User: The target is an HTH merR-type domain-containing protein from Actinomycetes.

Target sequence: MEGLTSIRAVADHFGLPISTLHYWERRGLITPRRHAGSRHYDTDQLYRIALVQMWRDTGTMSIDEIARVLDDDPGWRDIVAARADAITAHMAKLDAARNYLAYLLTCGHPGPLERCPSFRSEVDVPGRPAARPRRPVPVANRPAPAA

Starting minibinder: GEQEEFLREIRRDKREMKRDLRRLLRRLRRIIRRNPGSKRAKKARRIARRLRKALGRFMKRVDEVIKNGLNITVEDVMDEEMDVVHEAHDLLDQ

In silico complex, binder last:
Amino acid sequence: MEGLTSIRAVADHFGLPISTLHYWERRGLITPRRHAGSRHYDTDQLYRIALVQMWRDTGTMSIDEIARVLDDDPGWRDIVAARADAITAHMAKLDAARNYLAYLLTCGHPGPLERCPSFRSEVDVPGRPAARPRRPVPVANRPAPAA
Amino acid sequence: GEQEEFLREIRRDKREMKRDLRRLLRRLRRIIRRNPGSKRAKKARRIARRLRKALGRFMKRVDEVIKNGLNITVEDVMDEEMDVVHEAHDLLDQ
Repeated sequence: MEGLTSIRAVADHFGLPISTLHYWERRGLITPRRHAGSRHYDTDQLYRIALVQMWRDTGTMSIDEIARVLDDDPGWRDIVAARADAITAHMAKLDAARNYLAYLLTCGHPGPLERCPSFRSEVDVPGRPAARPRRPVPVANRPAPAA
Repeated sequence: GEQEEFLREIRRDKREMKRDLRRLLRRLRRIIRRNPGSKRAKKARRIARRLRKALGRFMKRVDEVIKNGLNITVEDVMDEEMDVVHEAHDLLDQ
């Protein structure tokens, strides 16, 4: 009894559905004890629940990533660092996309966007290479077919 | 007495689990509405059908526990349906 919190109290405190707590248990993220026929959680498990919730609420990690971090693997720091690096790379791509959308909004052409001269000048199509390429070419490009 | 407190707690647990499962169903239906022809929507339909049946079985079993005074918890009844609940959560997590 001492140091054990019922699944109902956990659900109420964290604002989590009981079905979510069952799902996390099945995924191996948390481990309840049975007490008087009901699931209960000790202090360590309460902090694991808080950690899982934080990572899920912020969209920081997937369930699979969280499971790898929590499985007692001494390489968890590498997993977290790799995820941070992936987020940084994604932020750079999103920033470039945002800047390009802002550029497209400068187009004064009255017709549909695909007919905008500024857009057409930046895009390669068969027989019409870009006159003013705007986006950098990715480092790991596929080789072009021999022509 | 003890019997009435036990039944009151089971009824509360029944209501909360029913609400949780209905919430999962609503989330699956949202996937279907957003892109009805997608592979994800087809999978969501299949899981939703199974989840509706699981909800029906859960409600019937818990009602039998209440009616017959069985020494079984709502969590024990729900454990029987956890495969489809797990599949629903897996899809929603993607």

All structures and changes in binding here are predictions, not measurements.

What does the binder edit Asp20Leu do in the first round?

Advisor: Predicted affinity decreases. The binder's Asp20, in helix 1, rests against target Pro17 and hydrogen-bonds to the backbone of Ile18 and Ser19. Leucine's side chain cannot make those bonds, which may explain why the variant has no reliable placement.

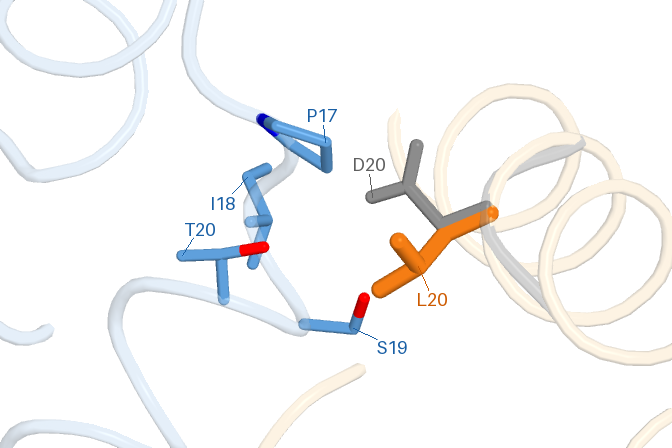
Asp20Leu overlaid on the earlier pose near target Pro17, Ile18 and Ser19, with the old side chain gray, the new one orange and target residues blue. The close-ups each come from a single predicted structure, whose polar contacts are dashed; the description keeps to bonds found in a majority of the models.

User: What about Asp79Pro, in helix 3?

Advisor: It comes out behind in the prediction. Asp79 forms salt bridges with target Arg34 and Arg39. Proline removes the charge and may distort the helix, and no dependable pose emerges.

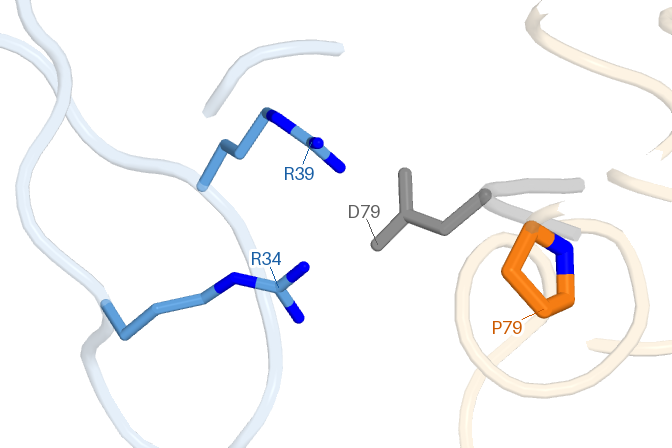
Asp79Pro overlaid on the earlier pose, with target Arg34 and Arg39.

User: How does Arg12Glu fare?

Advisor: Predicted affinity is about the same, so the starting design remains the baseline. Binder Arg12 pairs with target Asp12 but lies against the like-charged Arg8. Glutamate might simply swap which neighbor attracts and which repels, though its placement is uncertain.

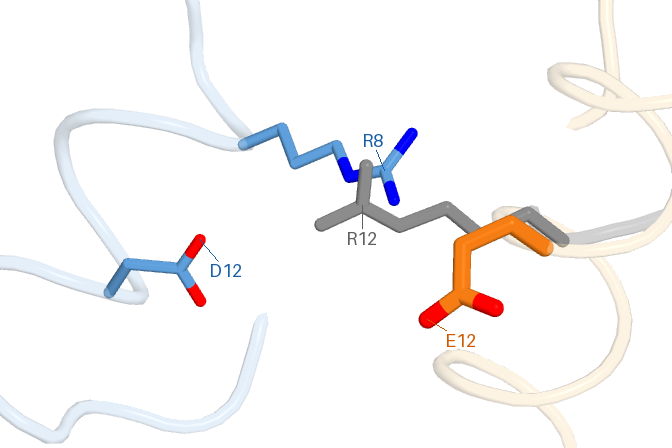
Arg12Glu with target Arg8 and Asp12.

User: And Glu9Lys + Glu75Asn?

Advisor: This pair is less likely to bind, by the model. Glu9 only grazes target Arg8, whereas Glu75 engages both the charge and the backbone of target Arg39. Losing that salt bridge is a plausible cause, but the new contacts are unclear and neither edit is tested alone.

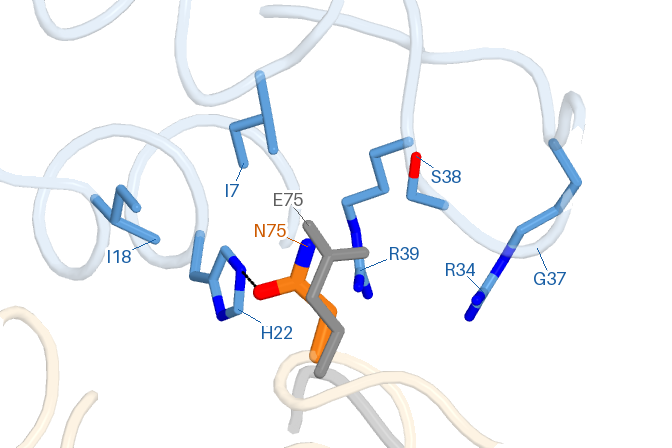
Glu75Asn with target residues including His22, Ser38 and Arg39.

User: What happens with Glu16Phe + His86Tyr?

Advisor: The prediction is level with the baseline, so neither is kept. Position 16 trades a salt bridge with target Arg8 for a faint touch on Asp12. Position 86 shifts from target Tyr23 and Arg27 to His22, Tyr23 and Arg26. A loss at one site could be masking a gain at the other.

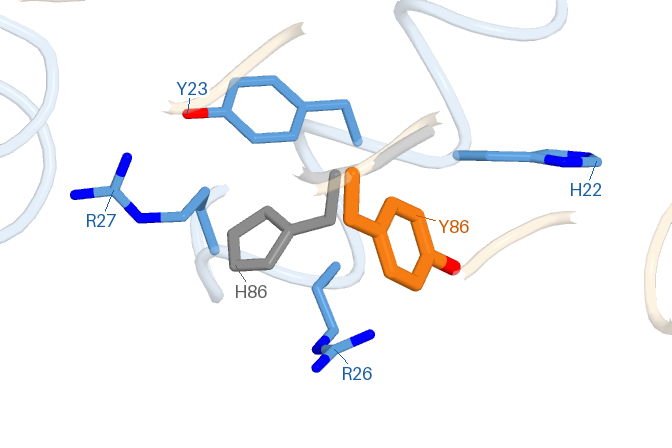
His86Tyr with target His22, Tyr23, Arg26 and Arg27.

User: What does Asp20Arg + Leu24Asn do?

Advisor: Predicted affinity decreases, with no settled pose. Leu24 scarcely reaches target Ser19, so suspicion falls on replacing Asp20, whose backbone hydrogen bonds arginine is poorly suited to accept. Asparagine could also weaken the binder's helix.

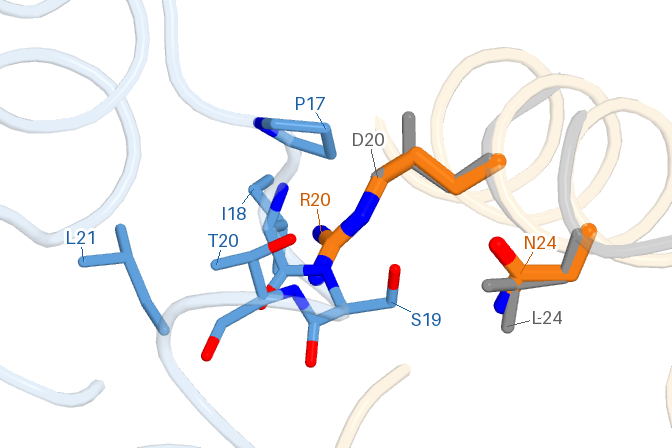
Asp20Arg + Leu24Asn overlaid on the earlier pose, with target Pro17 through Leu21.

User: And Glu16Arg?

Advisor: It falls behind in the prediction. The glutamate that pairs with target Arg8 becomes a positive residue, so repulsion is a reasonable guess, although the new geometry is unresolved.

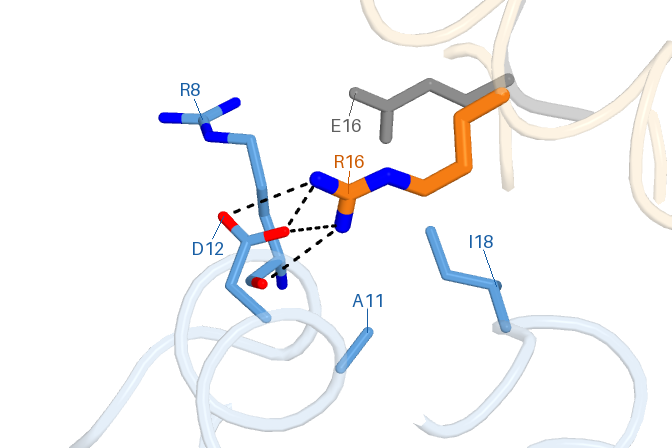
Glu16Arg with target Arg8, Ala11, Asp12 and Ile18.

User: How does the round with Asp79Asn + Asp90Phe go?

Advisor: By the model, binding is less likely. Asp79 pairs with target Arg34 and Arg39, while Asp90 pairs with target Arg27 and hydrogen-bonds to Tyr23. Neutralizing both probably suits this arginine-rich surface poorly, but there is no trustworthy pose to confirm it.

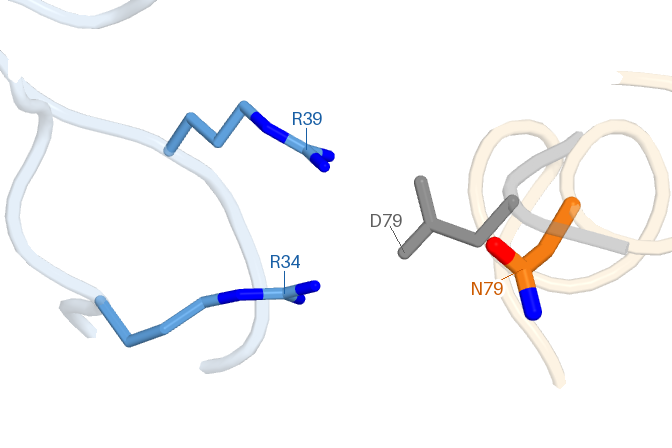
Asp79Asn with target Arg34 and Arg39.

User: What about Met17Leu?

Advisor: Predicted affinity is essentially unchanged, and Met17 stays. It lies against target Ile18, and leucine might offer a similar hydrophobic contact, though the model cannot place this variant with confidence.

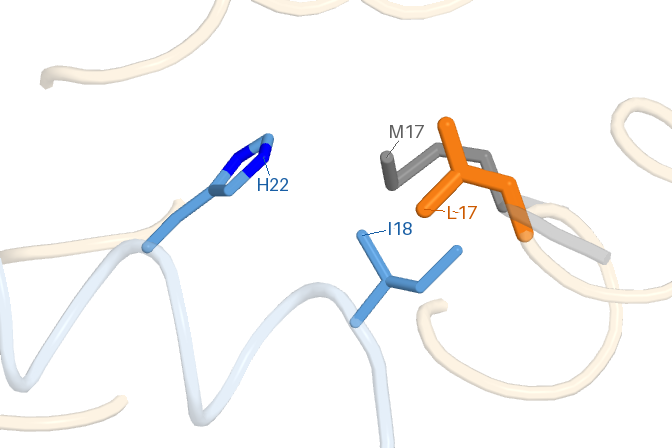
Met17Leu with target Ile18 and His22.

User: And Glu16Thr + Asp83Thr?

Advisor: The pair comes out behind in the prediction, without a clear docking arrangement. Glu16 and Asp83 form salt bridges with target Arg8 and Arg26, respectively. Threonine lacks their charge and is not a strong helix former, so either edit could contribute.

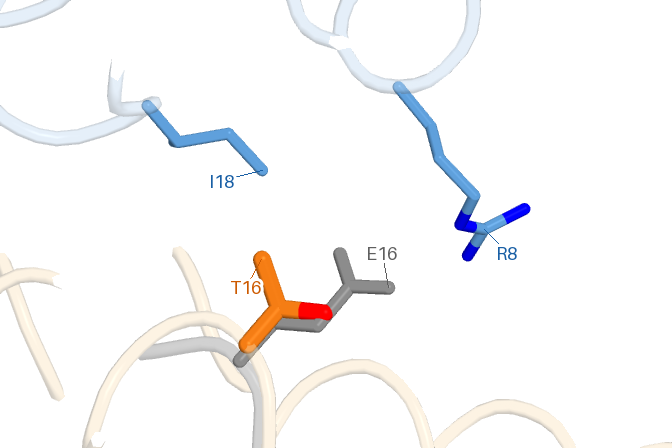
Glu16Thr with target Arg8 and Ile18.

User: What comes of Asp20Gly + Asp90Ser?

Advisor: Predicted affinity decreases. Glycine has no side chain to reach the backbone of target Ile18 and Ser19, and serine cannot replace the salt bridge to target Arg27. Either loss may matter, and the resulting pose is uncertain.

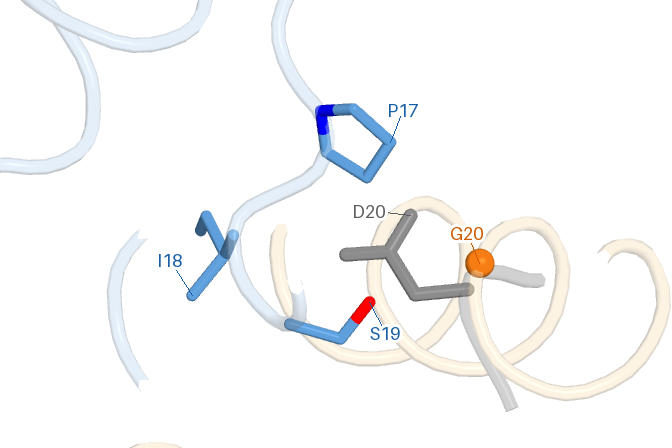
Asp20Gly with target Pro17, Ile18 and Ser19.

User: How about Asp76Glu + Met78Leu?

Advisor: It comes out ahead in the prediction and becomes the baseline. Position 76 gives up its salt bridge with target Arg34 and only brushes Gly37, while Leu78 keeps methionine's contact with target His22. Elsewhere, binder Asp20 and His89 gain hydrogen bonds to target Ser19, and Glu75 meets target Ser38, though Asp20 loses its bond to the Ile18 backbone. The edited residues' own contacts do not explain the gain; the binder may sit a little differently.

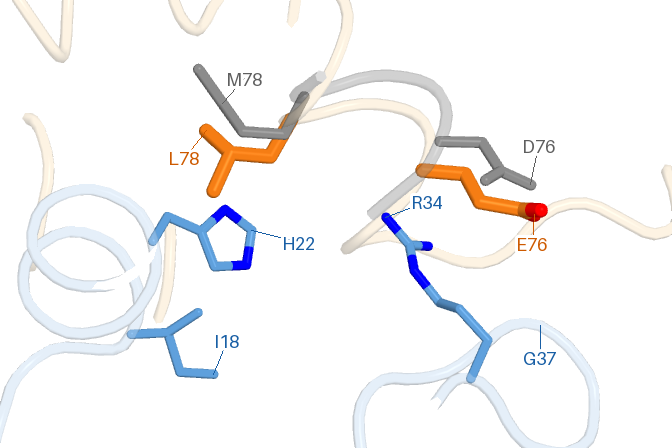
Asp76Glu + Met78Leu with target Ile18, His22, Arg34 and Gly37.

User: What does His86Tyr do alone on this baseline?

Advisor: Predicted affinity increases greatly, and the edit is kept. Here His86 touches target Tyr23 and Arg26, and tyrosine extends that contact to Arg27. Its larger ring plausibly covers this patch of aromatic and arginine side chains more fully. Binder Glu75 also gains contact with target Ile7 and a hydrogen bond to His22, and Leu78 reaches target Ser19, while some packing elsewhere is lost. The earlier neutral result with Tyr86 may reflect the accompanying Glu16Phe or the different baseline.

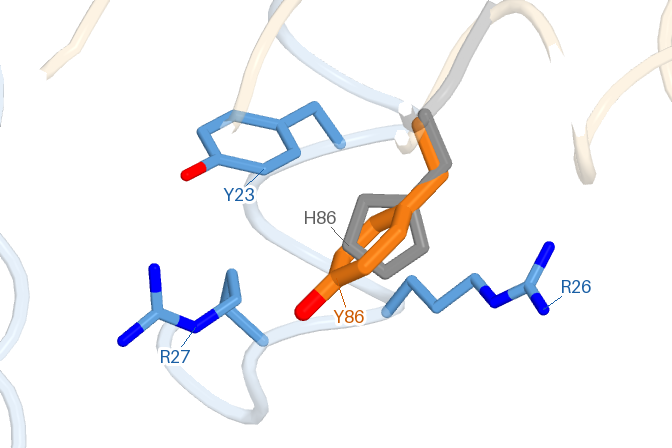
His86Tyr with target Tyr23, Arg26 and Arg27.

User: And Glu75Leu + His89Glu?

Advisor: This variant is far less likely to bind, by the model, and has no credible pose. Glu75 hydrogen-bonds to target His22, Ser38 and the Arg39 backbone, and pairs with Arg39's charge, all beyond a leucine side chain. Glu89 removes a ring that lies against target Ser19, Thr20 and Tyr23. Both edits could be costly.

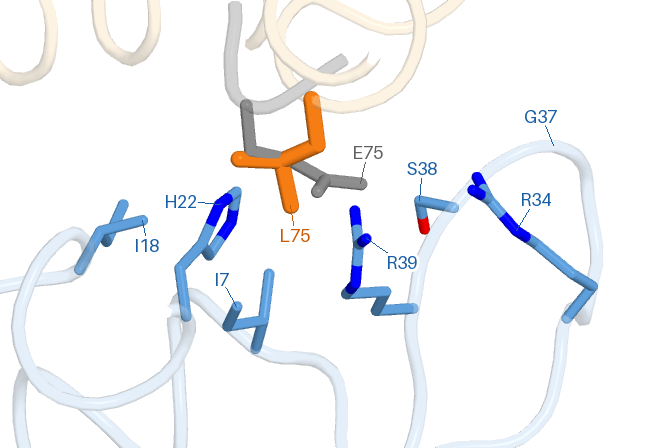
Glu75Leu with target residues including Ile7, His22, Ser38 and Arg39.

User: What about His89Tyr + Asp90Glu?

Advisor: Predicted affinity increases, making this the new baseline. Tyr89 retains histidine's packing and its hydrogen bond to target Ser19, and adds bonds to target Thr20, including its backbone. Glu90 preserves the hydrogen bond to target Tyr23 and the salt bridge to Arg27, and now also leans against Tyr23. Longer reach with similar chemistry may help at either position, but the credit cannot be divided.

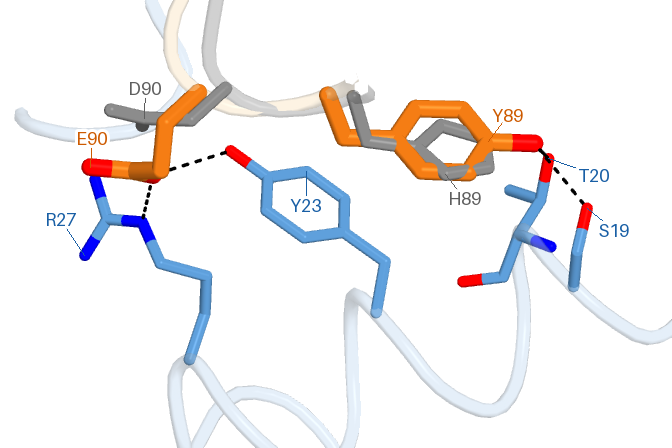
His89Tyr + Asp90Glu with target Ser19, Thr20, Tyr23 and Arg27.

User: How does Glu16Gln + Tyr86Phe compare?

Advisor: It roughly ties in the prediction, so the baseline stands. Glu16 now sits near the like-charged target Asp12, and glutamine makes no lasting contact. Phe86 touches target Tyr23, Arg26 and Arg27 just as tyrosine does, suggesting that the ring matters more than the hydroxyl, unless the edits offset each other.

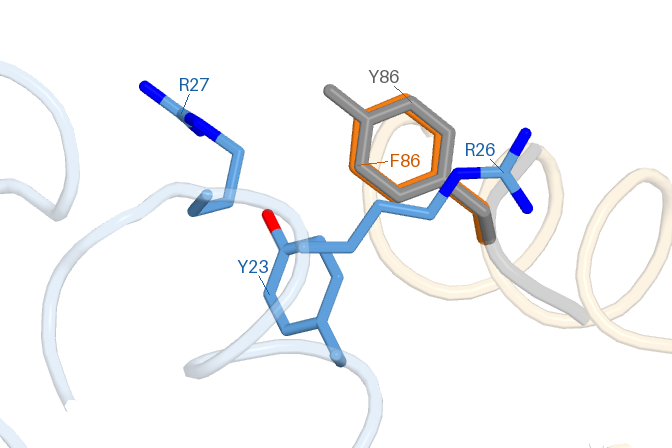
Tyr86Phe with target Tyr23, Arg26 and Arg27.

User: Which design is best overall?

Advisor: The one carrying Asp76Glu + Met78Leu + His86Tyr + His89Tyr + Asp90Glu. It comes out far ahead of the start in the prediction, with a confidently modelled interface.

Final sequence: GEQEEFLREIRRDKREMKRDLRRLLRRLRRIIRRNPGSKRAKKARRIARRLRKALGRFMKRVDEVIKNGLNITVEEVLDEEMDVVYEAYELLDQ

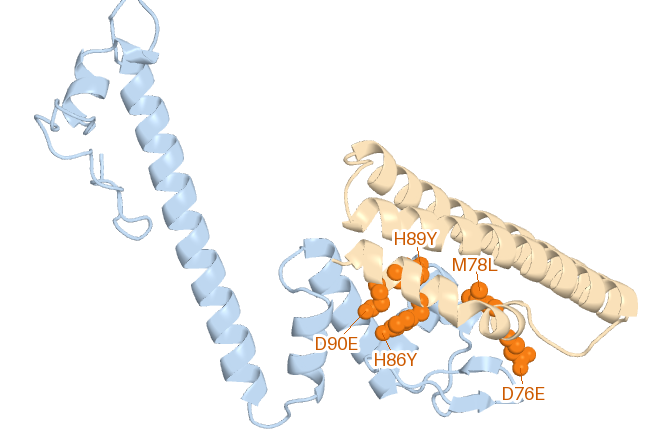
The final complex, with the target pale blue, the binder pale orange and the side chains that differ from the start as orange spheres.

User: What does this target want from a binder?

Advisor: The predictions favor acids along helix 3 facing the target's arginines: Glu75 at Arg39, Asp79 at Arg34 and Arg39, Asp83 at Arg26, and Glu90 at Arg27. Binder Asp93 also pairs with target Arg56, though no round tests it.

They also favor a large aromatic ring at binder position 86, against target Tyr23, Arg26 and Arg27, which is the clearest gain from a single edit. Tyrosine at 89, alongside Glu90, appears to suit target Ser19 and Thr20. Hydrophobic side chains at 17, 78 and 82 cover target Ile18 and His22, and helix 1 contributes Asp20 as a hydrogen-bond acceptor beside target Ser19.

The predictions argue against proline at 79 and arginine at 16. Every variant that replaces Asp20 or removes the charge at 75, 79, 83 or 90 also falls behind, so those acids are best kept, although much of that evidence comes from paired edits.